Q: What is the target?

A: It is the H protein of the glycine cleavage system, from the flowering-plant group Pentapetalae.

Target sequence: MALRLFASRAASRLGISLLPRSYATVVGDLKYTDSHEWVKVEGNSATIGITDHAQEHLGDVVYVELPEEGAAVSQGTAFGAVESVKASSDVNSPISGTVTEVNNEVGDSPGLVNSSPYEKGWIIKVDLSSSDELNSLMDADKYSKFCEEEDAKH

Q: The starting design is a 68-residue minibinder with this sequence: MSEEEKRELMVKRMEKNIELFLELTGPNPERVAFAKERFEDLLKTGFTKEEAKRFMRELFRELRERLQ

In silico complex, binder last:
Amino acid sequence: MALRLFASRAASRLGISLLPRSYATVVGDLKYTDSHEWVKVEGNSATIGITDHAQEHLGDVVYVELPEEGAAVSQGTAFGAVESVKASSDVNSPISGTVTEVNNEVGDSPGLVNSSPYEKGWIIKVDLSSSDELNSLMDADKYSKFCEEEDAKH
Amino acid sequence: MSEEEKRELMVKRMEKNIELFLELTGPNPERVAFAKERFEDLLKTGFTKEEAKRFMRELFRELRERLQ
């Protein structure tokens, strides 16, 4: 129901300052997709995960479908999935390349996707086959605006 | 195992696993452990990783339909 709004109103009457915690974070040095994946490029290596926005909309993640090391991934094509009781999301690759690492810690502890989406919750690392694909991805500012517009349609 | 035998076993496991998951009332760690164990059990039974992944996708789809 409106329990969170009620708690916020009660804190205001008592003179207690509540900081909003509902807004998703966006990291400035990453590139983003319109399906809510992020990529961090370091040399020819790309690290991929889902955004804070995505994990909030999914709810508690209970299972992550991981690819194999050595598998090929293609820009815009699903390589895995994130499952919660509430929702499911394919994880689409932001770029093309070959999977060099799979985060088995996320396989064992899927909640890392929720608690640490940009750090411990990464999913795969990829050896890039084309750096030009990065040009089609959103920067942080565009992605933040995209999320605001997407959320406003509710 | 033949493709037909795999299909029959997947159906039986899907039905059982849906019932077991719906009985889970505890915190998120129980649901995580359940999901991991189901994937591992499929591999131990002789399904390929690709087949096990398809099963897990269907399992979660069915669970969500029943919880809505």

Where does it sit?

A: On a surface made largely of strands and loops, where the target's Val62, Tyr63 and Val85 offer hydrophobic contact amid the acidic Glu65, Glu68, Glu83, Asp90 and Asp108. All structures and binding outcomes here are computed, not measured. Each step alters the current lead, the best design so far, and is compared with it.

Q: What do A35S and R64K together do to binding?

A: They weaken predicted binding sharply, leaving no reliable pose. The binder's Ala35, in helix 2, lay against the target's Tyr63. Its Arg64, in helix 3, formed a salt bridge with Glu83, hydrogen-bonded to the Ser84 backbone and lined the stretch from Val85 to Ser88. Lysine keeps the charge but offers fewer hydrogen bonds, and serine adds polarity; either could be responsible.

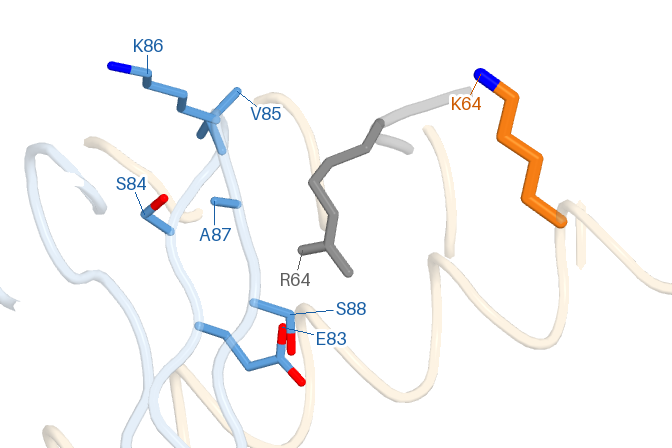
R64K is overlaid on the earlier pose near the target's Glu83 to Ser88, with the old side chain gray, the new one orange and target residues blue. Dashes in these pictures mark polar contacts in a single prediction; the discussion ignores those that don't recur across predictions.

Q: What's the verdict on F21L, F60I and R64S?

A: Very unfavourable, by prediction, with no dependable placement. The binder's Phe21, in helix 1, touched the target's Val85, while Phe60, in helix 3, covered Val62, Tyr63 and Glu83. All three side chains shrink and Arg64's charge disappears, so no single swap can be blamed.

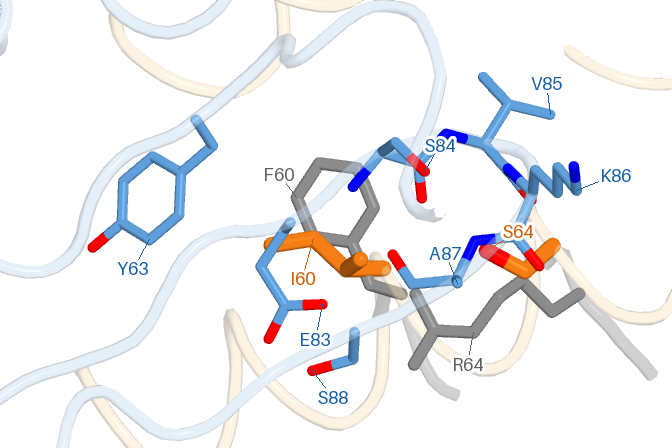
R64S and F60I are overlaid on the earlier pose, by the target's Tyr63 and Glu83 to Ser88.

Q: Suppose A35N were introduced alone. What would happen?

A: Binding would probably weaken greatly, and the pose becomes uncertain. Alanine fitted against the target's Tyr63 ring, where a larger, polar amide plausibly suits less well. Asparagine is also a poorer helix former.

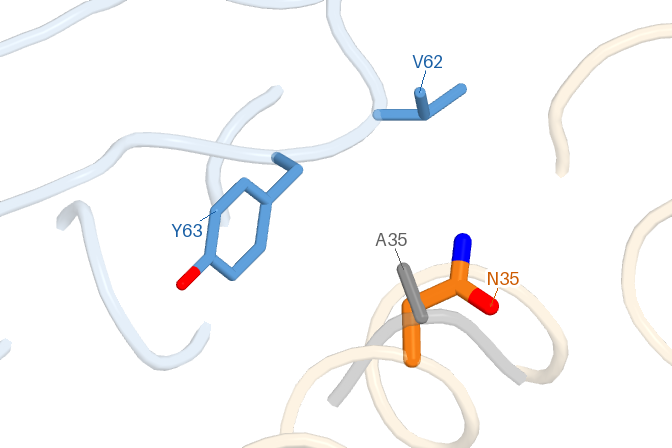
A35N is shown beside the target's Val62 and Tyr63.

Q: What does V32R do to binding?

A: It weakens predicted binding, though less severely. The binder's Val32, in helix 2, rested on the target's Val62 and Pro110. Arginine yields no trustworthy pose, perhaps because a long, charged chain fits that nonpolar spot poorly.

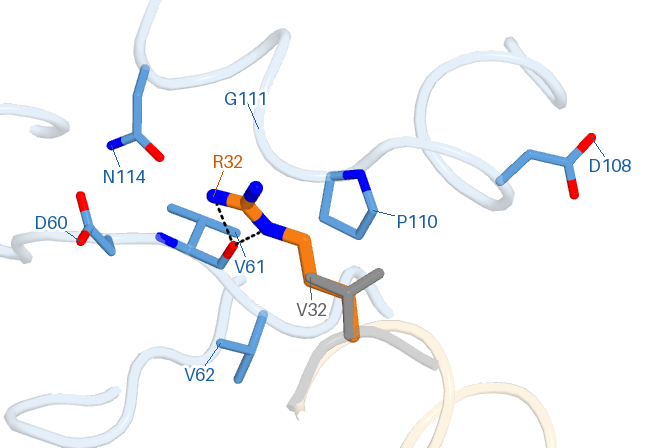
V32R is shown with target residues including Val62, Asp108 and Pro110.

Q: What's the verdict on R64W?

A: Strongly unfavourable in the prediction, with no settled pose. Tryptophan cannot replace arginine's salt bridge to the target's Glu83, and its rigid ring may not follow the neighbouring loop. As a lone swap, it shows that binder position 64 matters in itself.

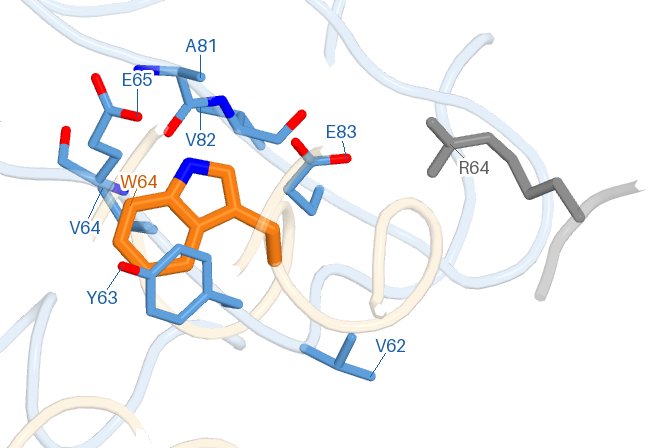
R64W is overlaid on the earlier pose, with target residues including Tyr63, Ala81 and Glu83.

Q: Suppose K12R and F21Y were introduced. What would happen?

A: Binding would likely improve, and this becomes the current lead. The contacts don't explain why. Binder position 12, in helix 1, has no lasting target contact before or after, Tyr21 only grazes the Val85 that phenylalanine leaned on, and Arg64 loses its hydrogen bond to the target's Ser84 backbone.

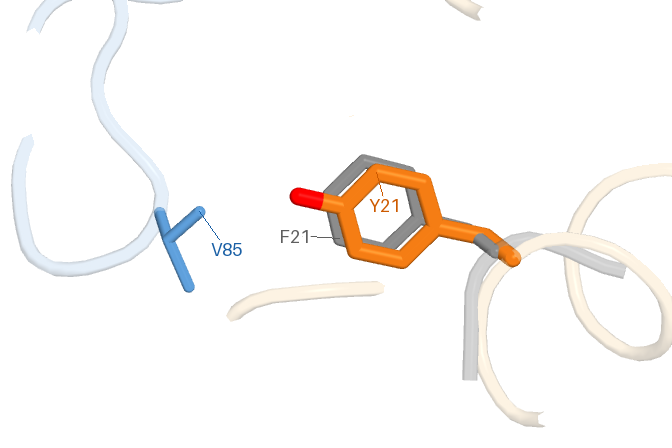
F21Y is shown next to the target's Val85.

Q: What do Y21R and R64H do to binding?

A: They weaken it greatly in the model, which cannot place the binder with confidence. The binder's Tyr21 had little contact to lose, but Arg64 paired with the target's Glu83 and lay along Lys86, Ala87 and Ser88. Shorter, mostly neutral histidine is a plausible culprit, though a new charge near Val85 could also hurt.

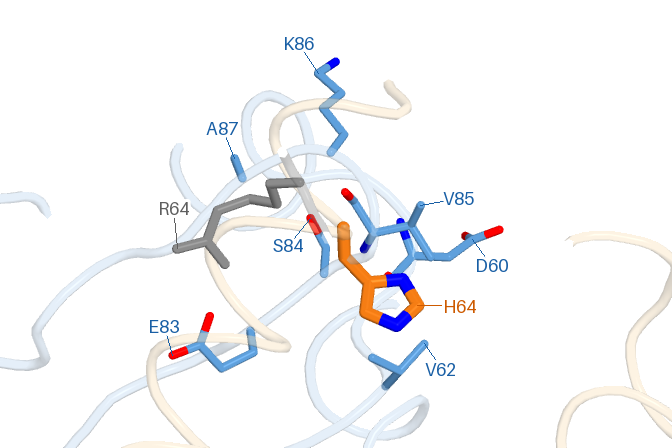
R64H is overlaid on the earlier pose, near the target's Glu83 to Ala87.

Q: What's the verdict on Y21L with K53Y?

A: Very unfavourable, with much weaker computed binding and no firm pose. The binder's Lys53, in helix 3, lay against the target's Glu65, hydrogen-bonded to the Leu66 backbone and formed a salt bridge with Glu68. Tyrosine removes the charge at this acidic edge, but its effect cannot be separated from losing the ring at 21.

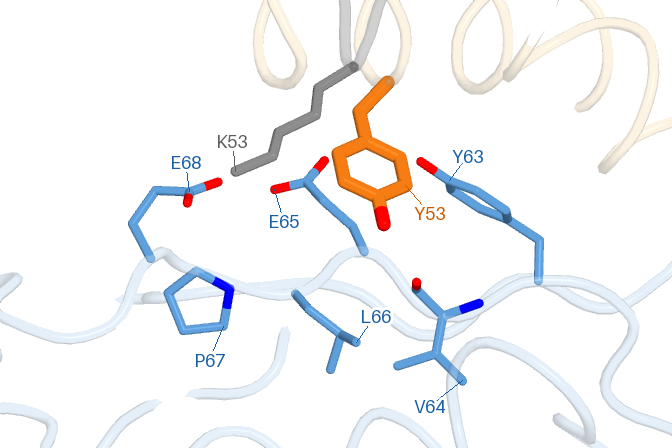
K53Y is overlaid on the earlier pose, beside the target's Tyr63 to Glu68.

Q: Suppose F60L were introduced. What would happen?

A: Binding would likely improve greatly, making this the current lead. The binder's Leu60 keeps the target's Tyr63 and Glu83 but lets go of Val62, and the pose shifts. In helix 2, Arg31 leaves Val62, and Val32 leaves both Val62 and Pro110. Helix 1 gains instead: Arg13 meets the target's Gly107 and pairs with Asp108, while Asn17 hydrogen-bonds to the Val62 backbone. The smaller side chain seems to let the binder settle differently.

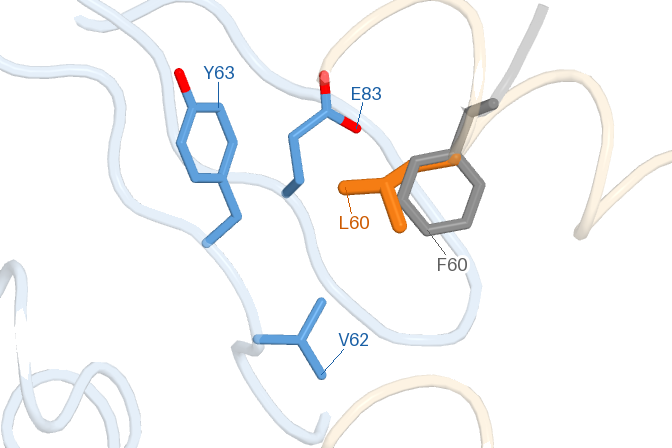
F60L is shown with the old binder laid onto the new pose, by the target's Val62, Tyr63 and Glu83.

Q: What do K16D and T25A do to binding?

A: They cut predicted binding heavily, and no clear pose emerges. In helix 1, the binder's Lys16 hydrogen-bonded to the target's Asp108 backbone, and Thr25 touched Val85. Aspartate may be repelled by Asp108, while alanine offers Val85 less surface.

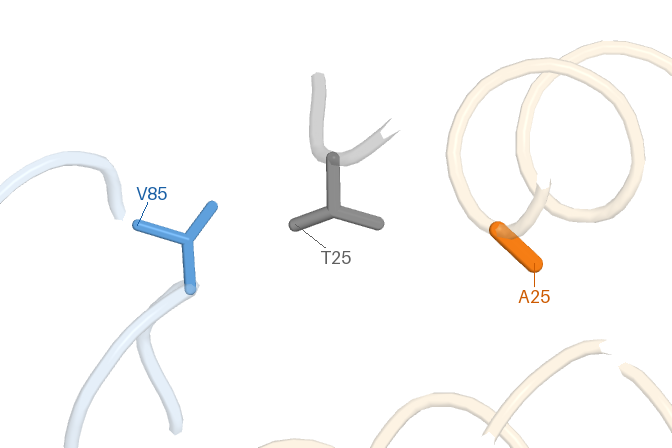
T25A is overlaid on the earlier pose, next to the target's Val85.

Q: What's the verdict on R57Y with L60F?

A: Strongly unfavourable, as modelled, with the placement in doubt. The binder's Arg57, in helix 3, bridged the target's Glu83 and Asp90, hydrogen-bonded to Ser88 and touched Ala81. Tyrosine cannot balance those two acids. Restoring Phe60 also reverses a helpful swap, so both changes may contribute.

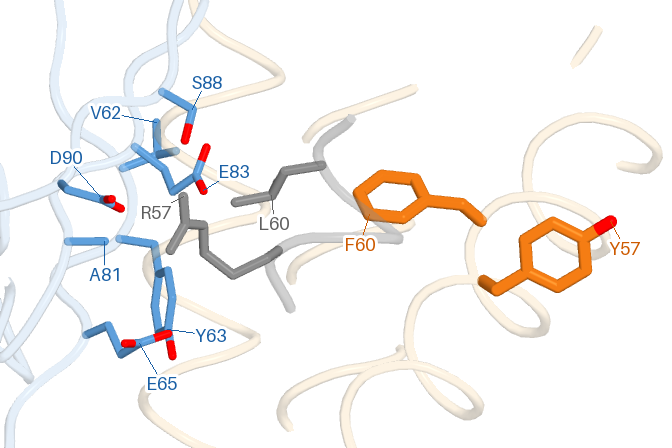
R57Y and L60F are overlaid on the earlier pose, among target residues including Tyr63, Glu83, Ser88 and Asp90.

Q: Suppose Y21W, T25S and M56F were introduced. What would happen?

A: Binding would probably weaken a great deal. The binder's Trp21 keeps the contacts Tyr21 has in the current lead, touching the target's Val62 and Val85 and hydrogen-bonding to the Val85 backbone. Phe56, in helix 3, meets Tyr63 as methionine did, but Ser25 only brushes Val85.

The pose shifts, and although the binder's Arg64 gains a hydrogen bond to the Val85 backbone, Arg57 loses its bonds to Glu83 and Ser88, and Leu60 leaves Tyr63. The added bulk may push helix 3 out of place.

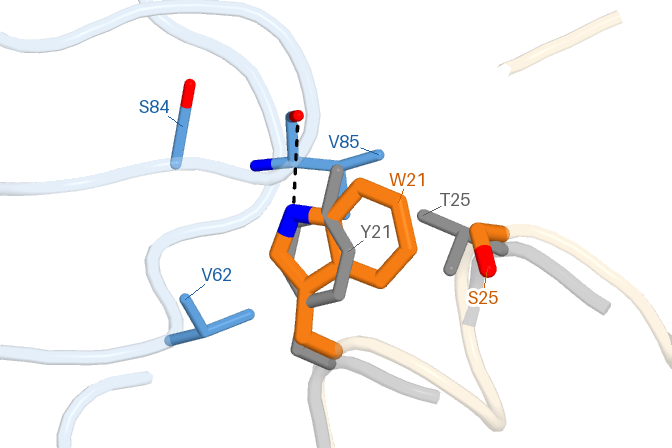
Y21W and T25S are shown by the target's Val62, Ser84 and Val85.

Q: What does K53N do to binding?

A: It weakens predicted binding sharply. The binder's Asn53 retains lysine's contacts with the target's Glu65 and Leu66 backbone, and adds a hydrogen bond to Tyr63, but in a different pose. Lysine's reach and charge probably matter more here than an extra hydrogen bond.

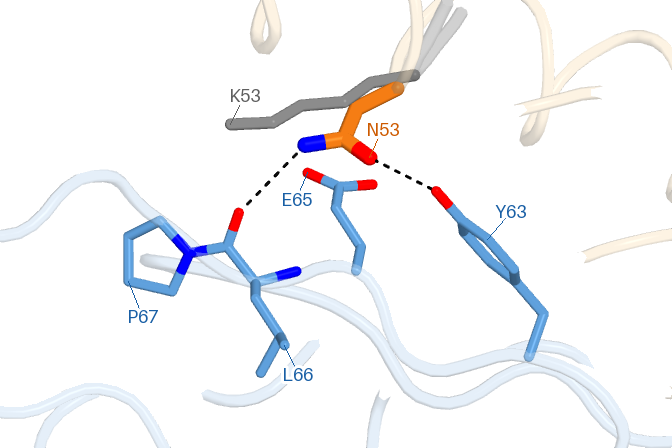
K53N is shown with the target's Tyr63, Glu65, Leu66 and Pro67.

Q: What's the verdict on L20V?

A: Unfavourable, with weaker predicted binding. The binder's Leu20, in helix 1, sat against the target's Val62, which the shorter valine hardly reaches. Nearby Asn17 also loses its hydrogen bond to the Val62 backbone and its contact with Tyr63, suggesting that leucine steadies this part of the helix.

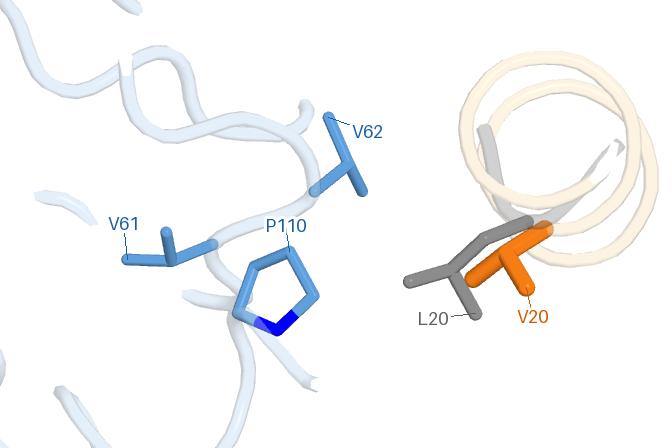
L20V is shown near the target's Val61, Val62 and Pro110.

Q: Suppose V11I, K16R and Y21F were introduced. What would happen?

A: Binding would likely improve, and all three enter the current lead. Binder position 11, in helix 1, makes no consistent target contact either way. Arg16 forms a salt bridge with the target's Asp108, replacing lysine's backbone hydrogen bond. Phe21 gives up tyrosine's hydrogen bond but stays on Val62 and Val85, while Leu60 gains contact with Val62 and Arg64 with Val85. Closer packing may help, though this step cannot assign credit.

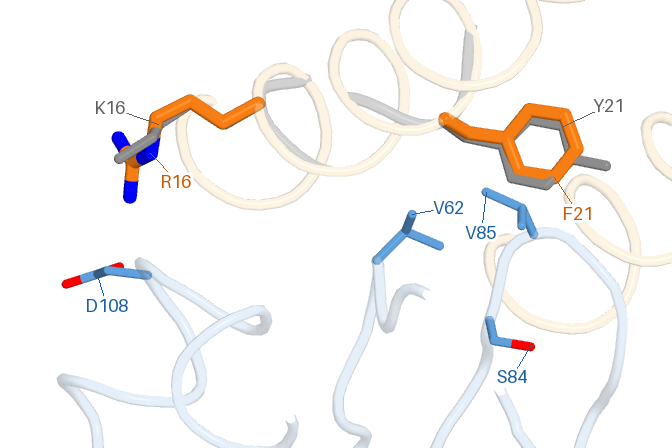
Y21F and K16R are shown with the target's Val62, Ser84, Val85 and Asp108.

Q: What does R16K do to binding?

A: Nothing notable; predicted binding holds steady, and the current lead keeps Arg16. Lysine loses the salt bridge to the target's Asp108 and finds no stable contact, while the binder's Asn17 picks up contact with Val62. That bridge thus looks dispensable, and the previous gain probably owes more to Y21F, V11I or both.

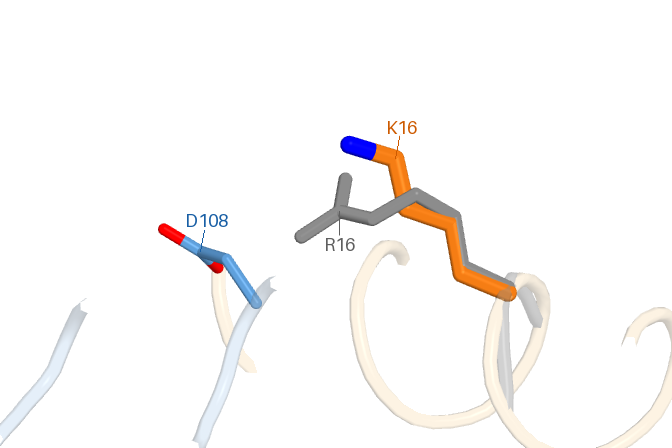
R16K is shown beside the target's Asp108.

Q: Which design is best overall?

A: The one carrying V11I, K12R, K16R and F60L, with position 21 back at its original phenylalanine. Its predicted binding is far better than the start's, and its interface is modelled with confidence.

Final sequence: MSEEEKRELMIRRMERNIELFLELTGPNPERVAFAKERFEDLLKTGFTKEEAKRFMRELLRELRERLQ

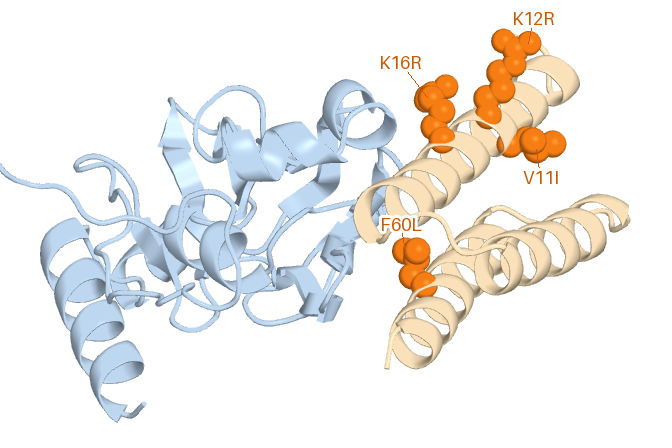
The final complex is shown with the target pale blue, the binder pale orange and side chains that differ from the start as orange spheres.

Q: What does this target want from a binder?

A: The predictions favor a hydrophobic centre flanked by positive charge, carried by helices 1 and 3. The binder's Leu20, Phe21, Leu24 and Thr25 cover the target's Val62 and Val85 between them, with Met56 and Leu60 on Tyr63. Leucine is preferred over phenylalanine at 60 and over valine at 20.

Around that centre, they favor long basic side chains on the binder: Arg64 for Glu83 and its adjoining loop, Arg57 for Glu83 and Asp90, Lys49 and Lys53 for the edge from Glu65 to Glu68, and Arg13 for Asp108. Asn17 supplies a hydrogen bond to the target's Val62 backbone, and position 16 accepts arginine or lysine.

They argue against replacing the binder's Arg64 or Lys53 and, at least in the starting pose, against arginine at 32 or asparagine at 35. Tyrosine at 57, aspartate at 16, smaller residues at 25 and bulkier rings at 21 and 56 are also suspect, though each appears only alongside other swaps.